Mutating a minibinder against the GTP-binding protein EngB

The starting design is a 63-residue minibinder that lays one β-strand and one helix against the probable bacterial GTP-binding protein EngB. The structures, and the binding change reported for each variant, are computed rather than measured.

Target sequence: MIVKVRDARYAGTIYEKLPRLPQVAFAGRSNVGKSSLINALLNRKSLVKTSKQPGKTKNINFFRVDLVDLPSLYMVDLPGYGYARVPHGMKSAWDGLADRYFRGNGDLKILMVLTDIRRAPGPEELVALNLARASGAKPLIIATKADKLTYSAKVRRVTELAASIGAMLIPASTTTREGIDTIWECIISEISP

Starting design: MVEITKEGVRVEISPKENYIAITIEKGSAVQILLDNDDDDDLDDEDLEELAEFVIDVVLEVLQ

Structure prediction before any mutation:
């Protein structure tokens, strides 16, 4: 199965002003490669832009995606978690996001939580997965930068991650395009009637 | 498809057209969808080796 993107364009930040479509949302630390993954899925170089200042953007960005012979959807670029740990009084990057995006959003079908395959998931990834479950969306872990590991190291690492987190996991690389078609198969499965 | 069970953990390896689905089950189930290029087709012995490797890693994590 080959998914062909007919058109992809920025649609805005206020979902209530947009036609309703299924949503696939992307969450992750600012440097995990979230913009690169969305652009790779859409065969675009720079439709989704990386913030110059990690953790500074608060916008939820909706991108309308029209497919050939398949339903249209929004790809939703959620704010990144930011780089720095917050040492004093543990802070969640997601406190405002639960209310701004997840609560009552019946159009969210999948939340893709991006994590670098070489790193342990942090509290923010676990919070994101739980928010997806609470809203009725399918949580999916994208283990990015899979090209950085040998095959056996990759299999070991994704097994450790999947067993510890308890969510479906796809290793991916925007460099080699590993996992891109598989991610699309998951998307189509969830947005098709 | 290959399936093994060891110490209450079940691992199933199911090849699909574009990926291998690895299912890990202990009570609840979780899947890994591992990209599988046509050039990397695995025979039954390869799938058995993969399943044994995966189940051993799971048992390591659970200890």

The binder's strand, Val30 to Asp35, pairs with a target strand through backbone hydrogen bonds from Gln31 and Leu33 to target Leu169. The binder's helix lays Leu50, Phe53, Val57, Glu60 and Val61 along the target helix bearing Val155, Arg156, Thr159 and Glu160. Off to one side, binder Asn18 and Tyr19 meet target Glu185 and Thr182. Each variant is compared with the reference, the best design so far, which at first is the starting design.

1. Against the target, the Leu33→Asn form is predicted to perform worse than the reference. Leu33, in the pairing strand, rests on target Met168, Ile170 and Thr182. Asn keeps the backbone hydrogen bond to Leu169 but loses Ile170, and neighbouring binder residues slip from target Met168 and Thr159. A polar amide is probably a poor substitute for leucine on this largely greasy patch.

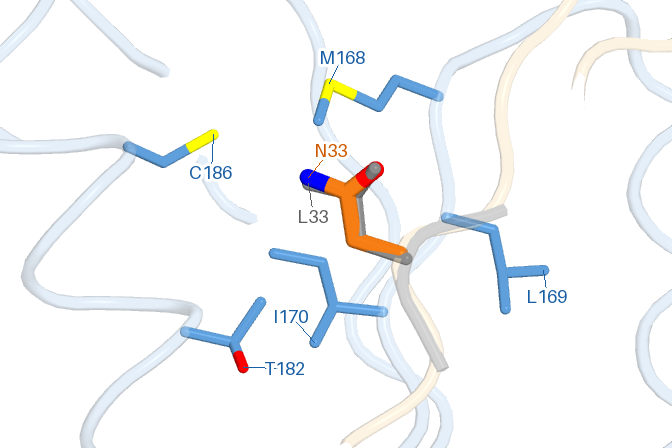
Leu33→Asn beside target Met168, Leu169, Ile170 and Thr182, with the old side chain gray, the new one orange and target residues blue. Throughout, dashed lines are the polar contacts of just the one model drawn; the text goes by what most predictions agree on, which may be fewer bonds.

2. The Val30→Met variant, modelled in complex with the target, is seemingly a weaker binder. At the start of the strand, Val30 lies against target Ala162, Gly166 and Ala167. Met trades Ala167 for Ala163, while binder Leu34 shifts from target Tyr151 and Lys154 to Pro171. The longer side chain may fit this shallow site only by nudging the strand along its length.

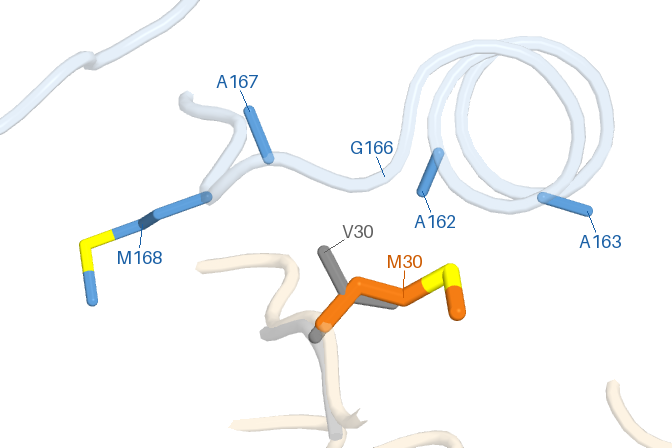
Val30→Met with target Ala162, Ala163, Gly166 and Ala167.

3. Following Val58→Ala, the complex shows improved predicted binding. This helix position only grazes target Thr159, before and after. The gains lie elsewhere: binder Asp35 adds a hydrogen bond to target Thr182, and binder Val61 reaches Ala163 and Ser164. Alanine is small and favors helices, so it may let the binder settle more closely. This variant becomes the reference.

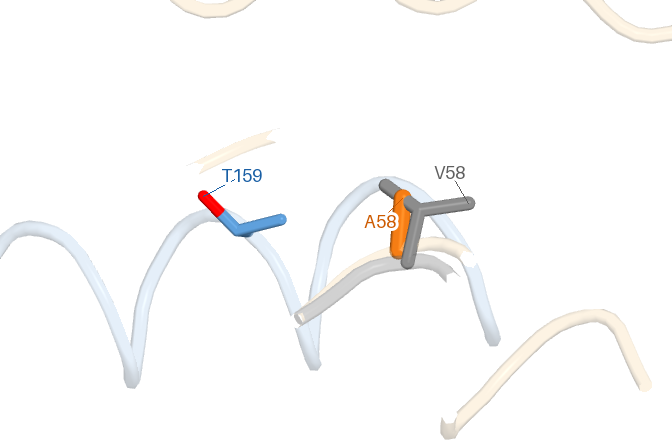
Val58→Ala near target Thr159.

4. Predicted affinity for the target after Val30→Asn/Gln31→Leu: greatly reduced. Asn30 hydrogen-bonds to the backbone of target Ala162 but gives up Ala167. Leu31 does what Gln did, touching target Met168 and pairing with Leu169. Binder Ile32 and Val61 lose target Thr159 and Ser164, respectively. The new hydrogen bond may not repay the cost of stripping water from an amide, though the two mutations cannot be separated here.

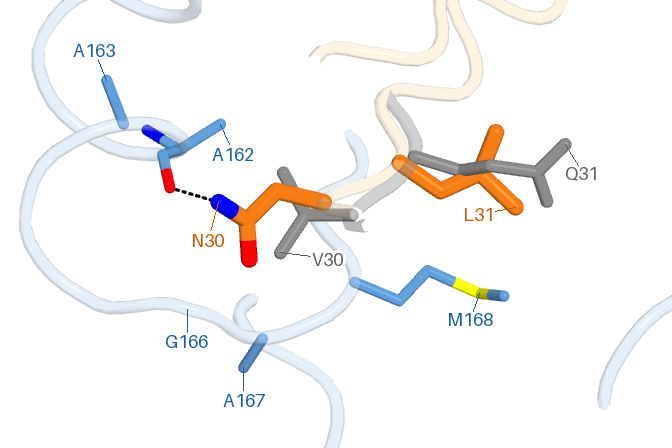
Val30→Asn/Gln31→Leu with target Ala162, Gly166, Ala167 and Met168.

5. Against the target, the Ile32→Arg/Val61→Ala form is predicted to perform far worse than the reference. Ile32 normally sits on target Val158, Thr159 and Ala162, and Val61 on Glu160, Ala163 and Ser164. The variant cannot be placed reliably on the target, so its contacts are unknown. Burying a long, charged arginine is a plausible cause, but trimming Val61 may contribute too.

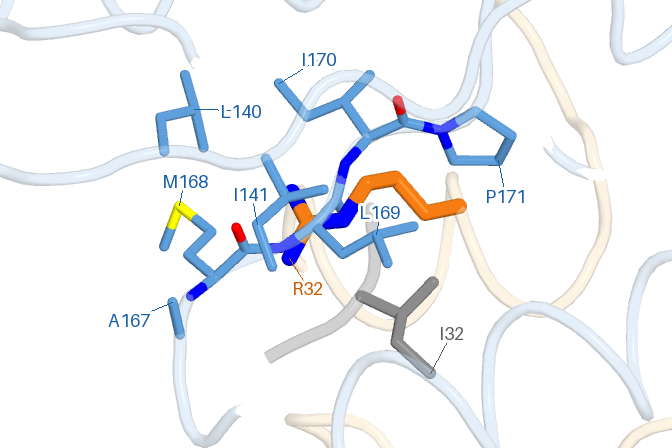
Ile32→Arg, with the variant laid onto the earlier design's pose, near target Leu140, Ile141, Leu169 and Pro171.

6. The Val30→Gly variant, modelled on the target, seems to bind about as well as the reference. Without a side chain, this position merely brushes target Ala162, Gly166 and Ala167. Binder Gln31 gains a backbone hydrogen bond to Ala167 and Ile32 reaches Pro171, while contacts with target Lys154, Val155 and Ala163 are lost elsewhere. Position 30 appears to tolerate shrinking better than lengthening. Val30 stays.

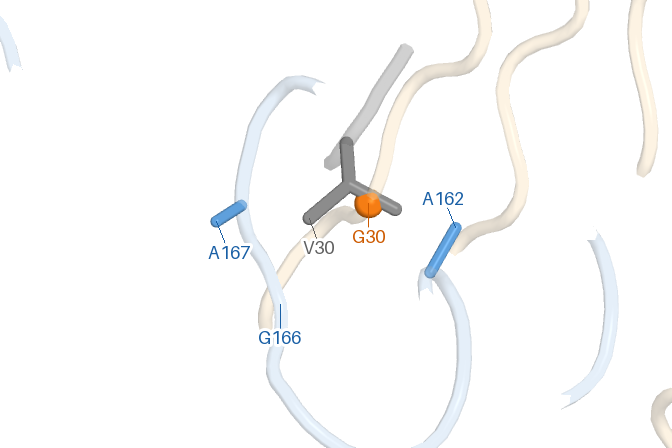
Val30→Gly with target Ala162, Gly166 and Ala167.

7. Following Asn18→Pro/Ile24→Pro, the modelled complex shows impaired binding. Asn18, in a loop, loses its hydrogen bond to target Glu185, and Ile24, in a strand, loses its faint contact with Thr159. Neither proline engages the target steadily, and binder Tyr19 comes away from Thr182. Proline restricts the backbone and cannot donate a backbone hydrogen bond, so either mutation could distort the binder.

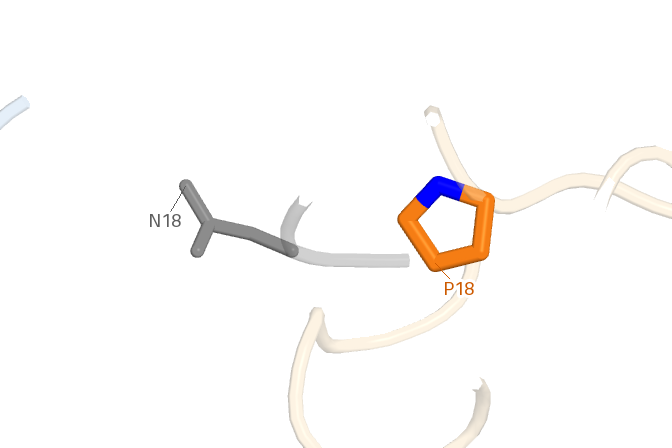
Asn18→Pro, with the old binder laid onto the new pose and no target residue close enough to be drawn.

8. Predicted affinity for the target after Val57→Ile: essentially unchanged. Both side chains lie against target Arg156 and Thr159 from the binder's helix, and the only addition is binder Phe53 touching target Ser152. There seems to be room for the extra methyl group but little to gain from it. The reference keeps Val57.

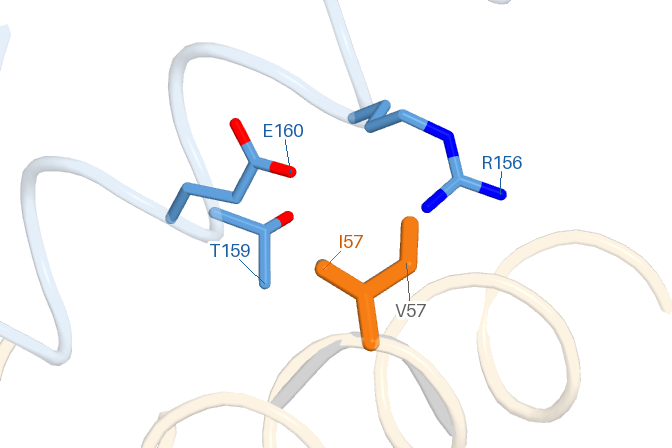
Val57→Ile with target Arg156, Thr159 and Glu160.

9. Against the target, the Asp35→Ile form is expected to perform worse than the reference. At the end of the strand, Asp35 touches target Glu178 and hydrogen-bonds to Thr182 and the backbone of Gly179. Ile retains only the Glu178 contact, and binder Ile32 leaves target Thr159. A hydrocarbon side chain cannot make those hydrogen bonds, which likely explains the decline.

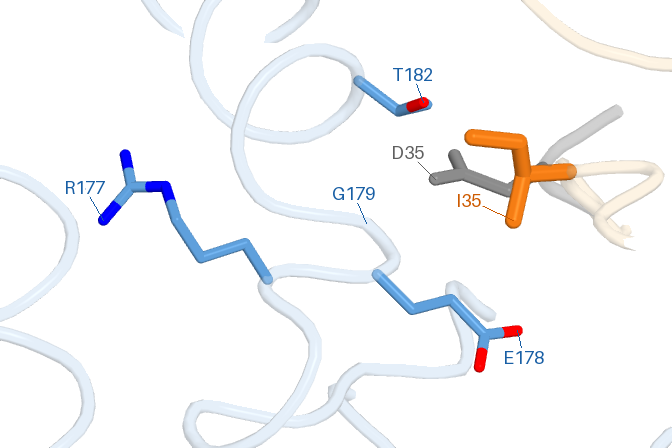
Asp35→Ile with target Glu178, Gly179 and Thr182.

10. The Leu34→Phe variant, modelled in complex with the target, appears to be a weaker binder. Leu34 rests on target Tyr151 and Lys154, and the ring keeps these while adding Val155, Val158 and Pro171. Target Thr159 loses binder Ile32 and gains Ile24. The broader contact does not account for the result, although the bulky ring may disturb how the strand sits.

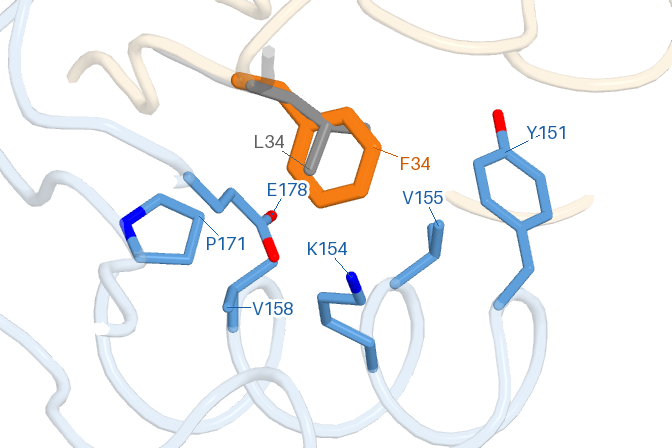
Leu34→Phe with target Tyr151, Lys154, Val155, Val158 and Pro171.

11. Following Gln31→Pro/Val57→Ile, the complex shows about the same predicted binding. Pro31 still touches target Met168 and keeps the backbone hydrogen bond to Leu169, presumably through its carbonyl oxygen, since proline has no amide hydrogen. Ile57 meets target Arg156 and Thr159, as it did when neutral on its own. The Gln31 side chain thus seems dispensable. Binder Ile32 again leaves target Thr159, so that loss need not be costly. Neither mutation is kept.

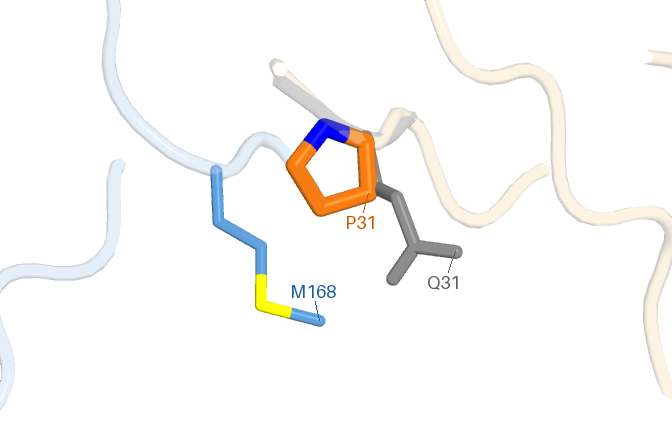
Gln31→Pro beside target Met168.

12. Predicted affinity for the target after Leu34→Ile/Asn36→Ile: improved. Position 34 leaves target Tyr151 and Lys154 for Pro171, while position 36, in the following loop, has no lasting target contact in either form. Binder Asn18 also loses its hydrogen bond to target Glu185. The contacts offer no clear explanation. β-branched isoleucine suits strands and may steady this one, but either mutation could be responsible. Both enter the reference.

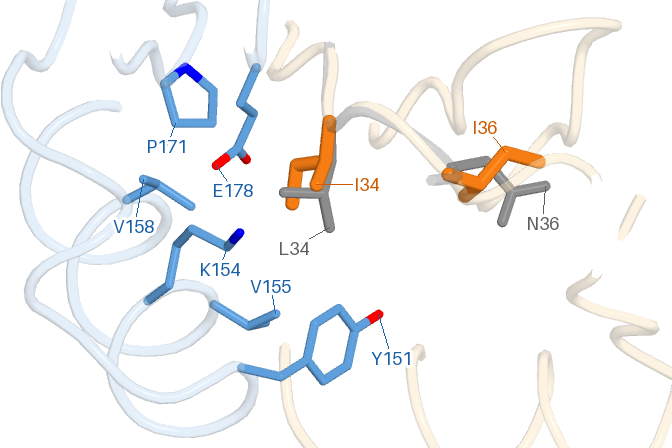
Leu34→Ile/Asn36→Ile with target Tyr151, Lys154, Val158 and Pro171.

13. Against the target, the Leu33→Pro form is predicted to perform far worse than the reference. Proline still touches target Met168, Ile170 and Thr182, but the backbone hydrogen bond to Leu169 is gone, and binder Ile34 moves from target Pro171 to Val155. Unlike position 31, this position probably pairs through its amide hydrogen. Taken with Leu33→Asn, this suggests that both the leucine side chain and its backbone matter.

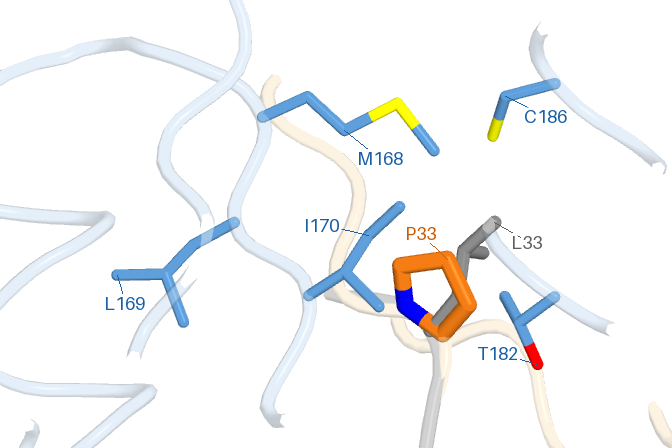
Leu33→Pro with target Met168, Leu169, Ile170 and Thr182.

14. The Ile24→Phe/Glu60→Tyr variant, modelled on the target, is seemingly a much weaker binder. Where Ile24 only skimmed target Thr159, Phe presses on Thr159, Ala162 and Ala163, and binder Val30 loses Ala167. In the helix, Glu60 formed a salt bridge with target Arg156 despite lying near the like-charged Glu160, whereas Tyr makes no persistent contact. The missing salt bridge, crowding by the Phe ring, or both could be the cause.

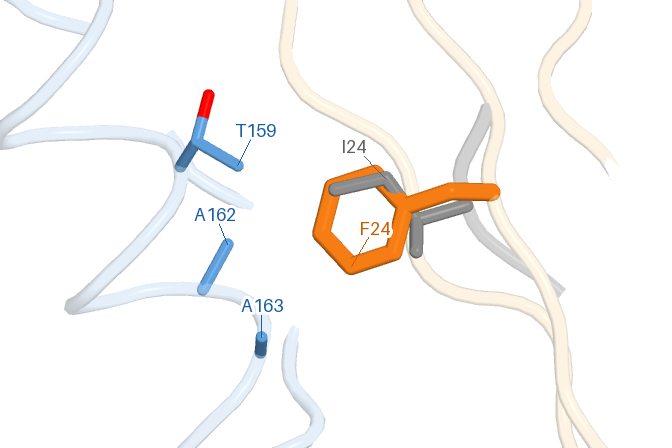
Ile24→Phe with target Thr159, Ala162 and Ala163.

15. Following Val61→Arg, the complex shows impaired predicted binding. Near the end of the binder's helix, Val61 nestles against target Glu160, Ala163 and Ser164. Arg forms a salt bridge with Glu160 but abandons the other residues. A charge pair at the interface edge competes with water and is probably worth less here than the close fit of valine.

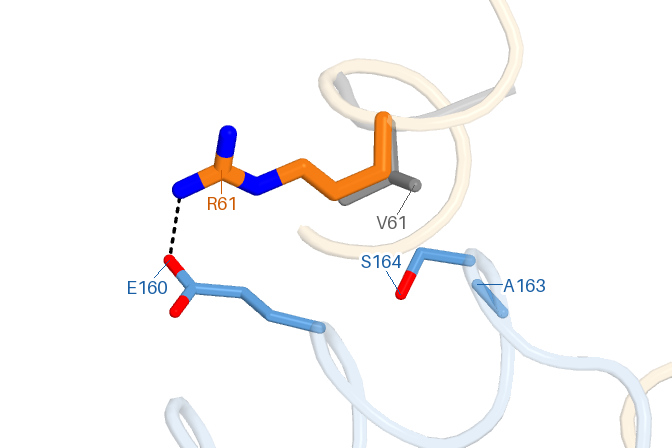
Val61→Arg with target Glu160, Ala163 and Ser164.

16. Predicted affinity for the target after Asn18→Ile: improved. With its hydrogen bond already gone from the reference, Asn18 hardly reaches target Glu185. Ile lies against both Asp181 and Glu185. These residues are acidic, but their carbon atoms can offer a surface to a nonpolar side chain, which may be more useful than an unpaired amide. The mutation is kept.

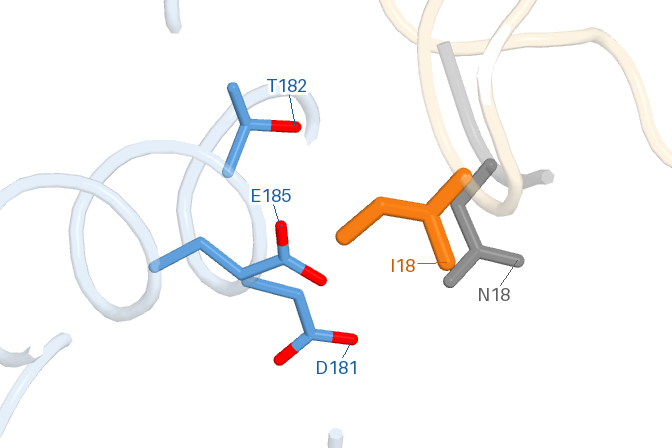
Asn18→Ile with target Asp181, Thr182 and Glu185.

The best design overall carries Asn18→Ile/Leu34→Ile/Asn36→Ile/Val58→Ala. It is predicted to bind far better than the starting design, and its interface is modelled with confidence.

Final design: MVEITKEGVRVEISPKEIYIAITIEKGSAVQILIDIDDDDDLDDEDLEELAEFVIDVALEVLQ

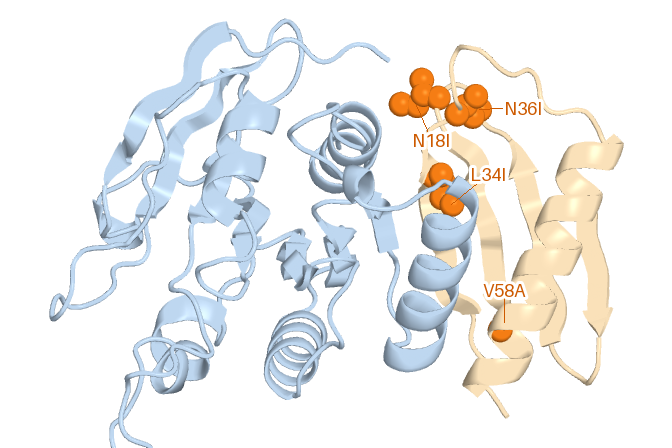
The final complex, with the target pale blue, the binder pale orange and the side chains that differ from the start as orange spheres.

For this target, the predictions favor a binder strand that pairs with target Leu169 from positions 31 and 33. Position 33 does best as leucine, covering target Met168, Ile170 and Thr182, while position 31 can even accept proline. Around these, the favored design has a small residue at 30, isoleucine at 32 against target Val158, Thr159 and Ala162, isoleucines at 34 and 36 (tested only together), and Asp35 hydrogen-bonding to target Gly179 and Thr182.

On the binder's helix, the predictions favor valine or isoleucine at 57, alanine at 58 and a compact valine at 61. Leu50 and Phe53, never varied, cover target Val155, and the salt bridge from Glu60 to target Arg156 looks worth keeping, though it was never tested alone. In the loop, Ile18 is favored against target Asp181 and Glu185.

The predictions disfavor proline or asparagine at 33, the bulk of methionine at 30 or phenylalanine at 34, isoleucine in place of Asp35, and arginine at 61. Asn30, Arg32, Phe24 and prolines at 18 and 24 are suspect, but each was seen only in a double mutant. Added contacts alone are a poor guide to predicted binding here, and the gains come from small changes around a preserved strand pairing.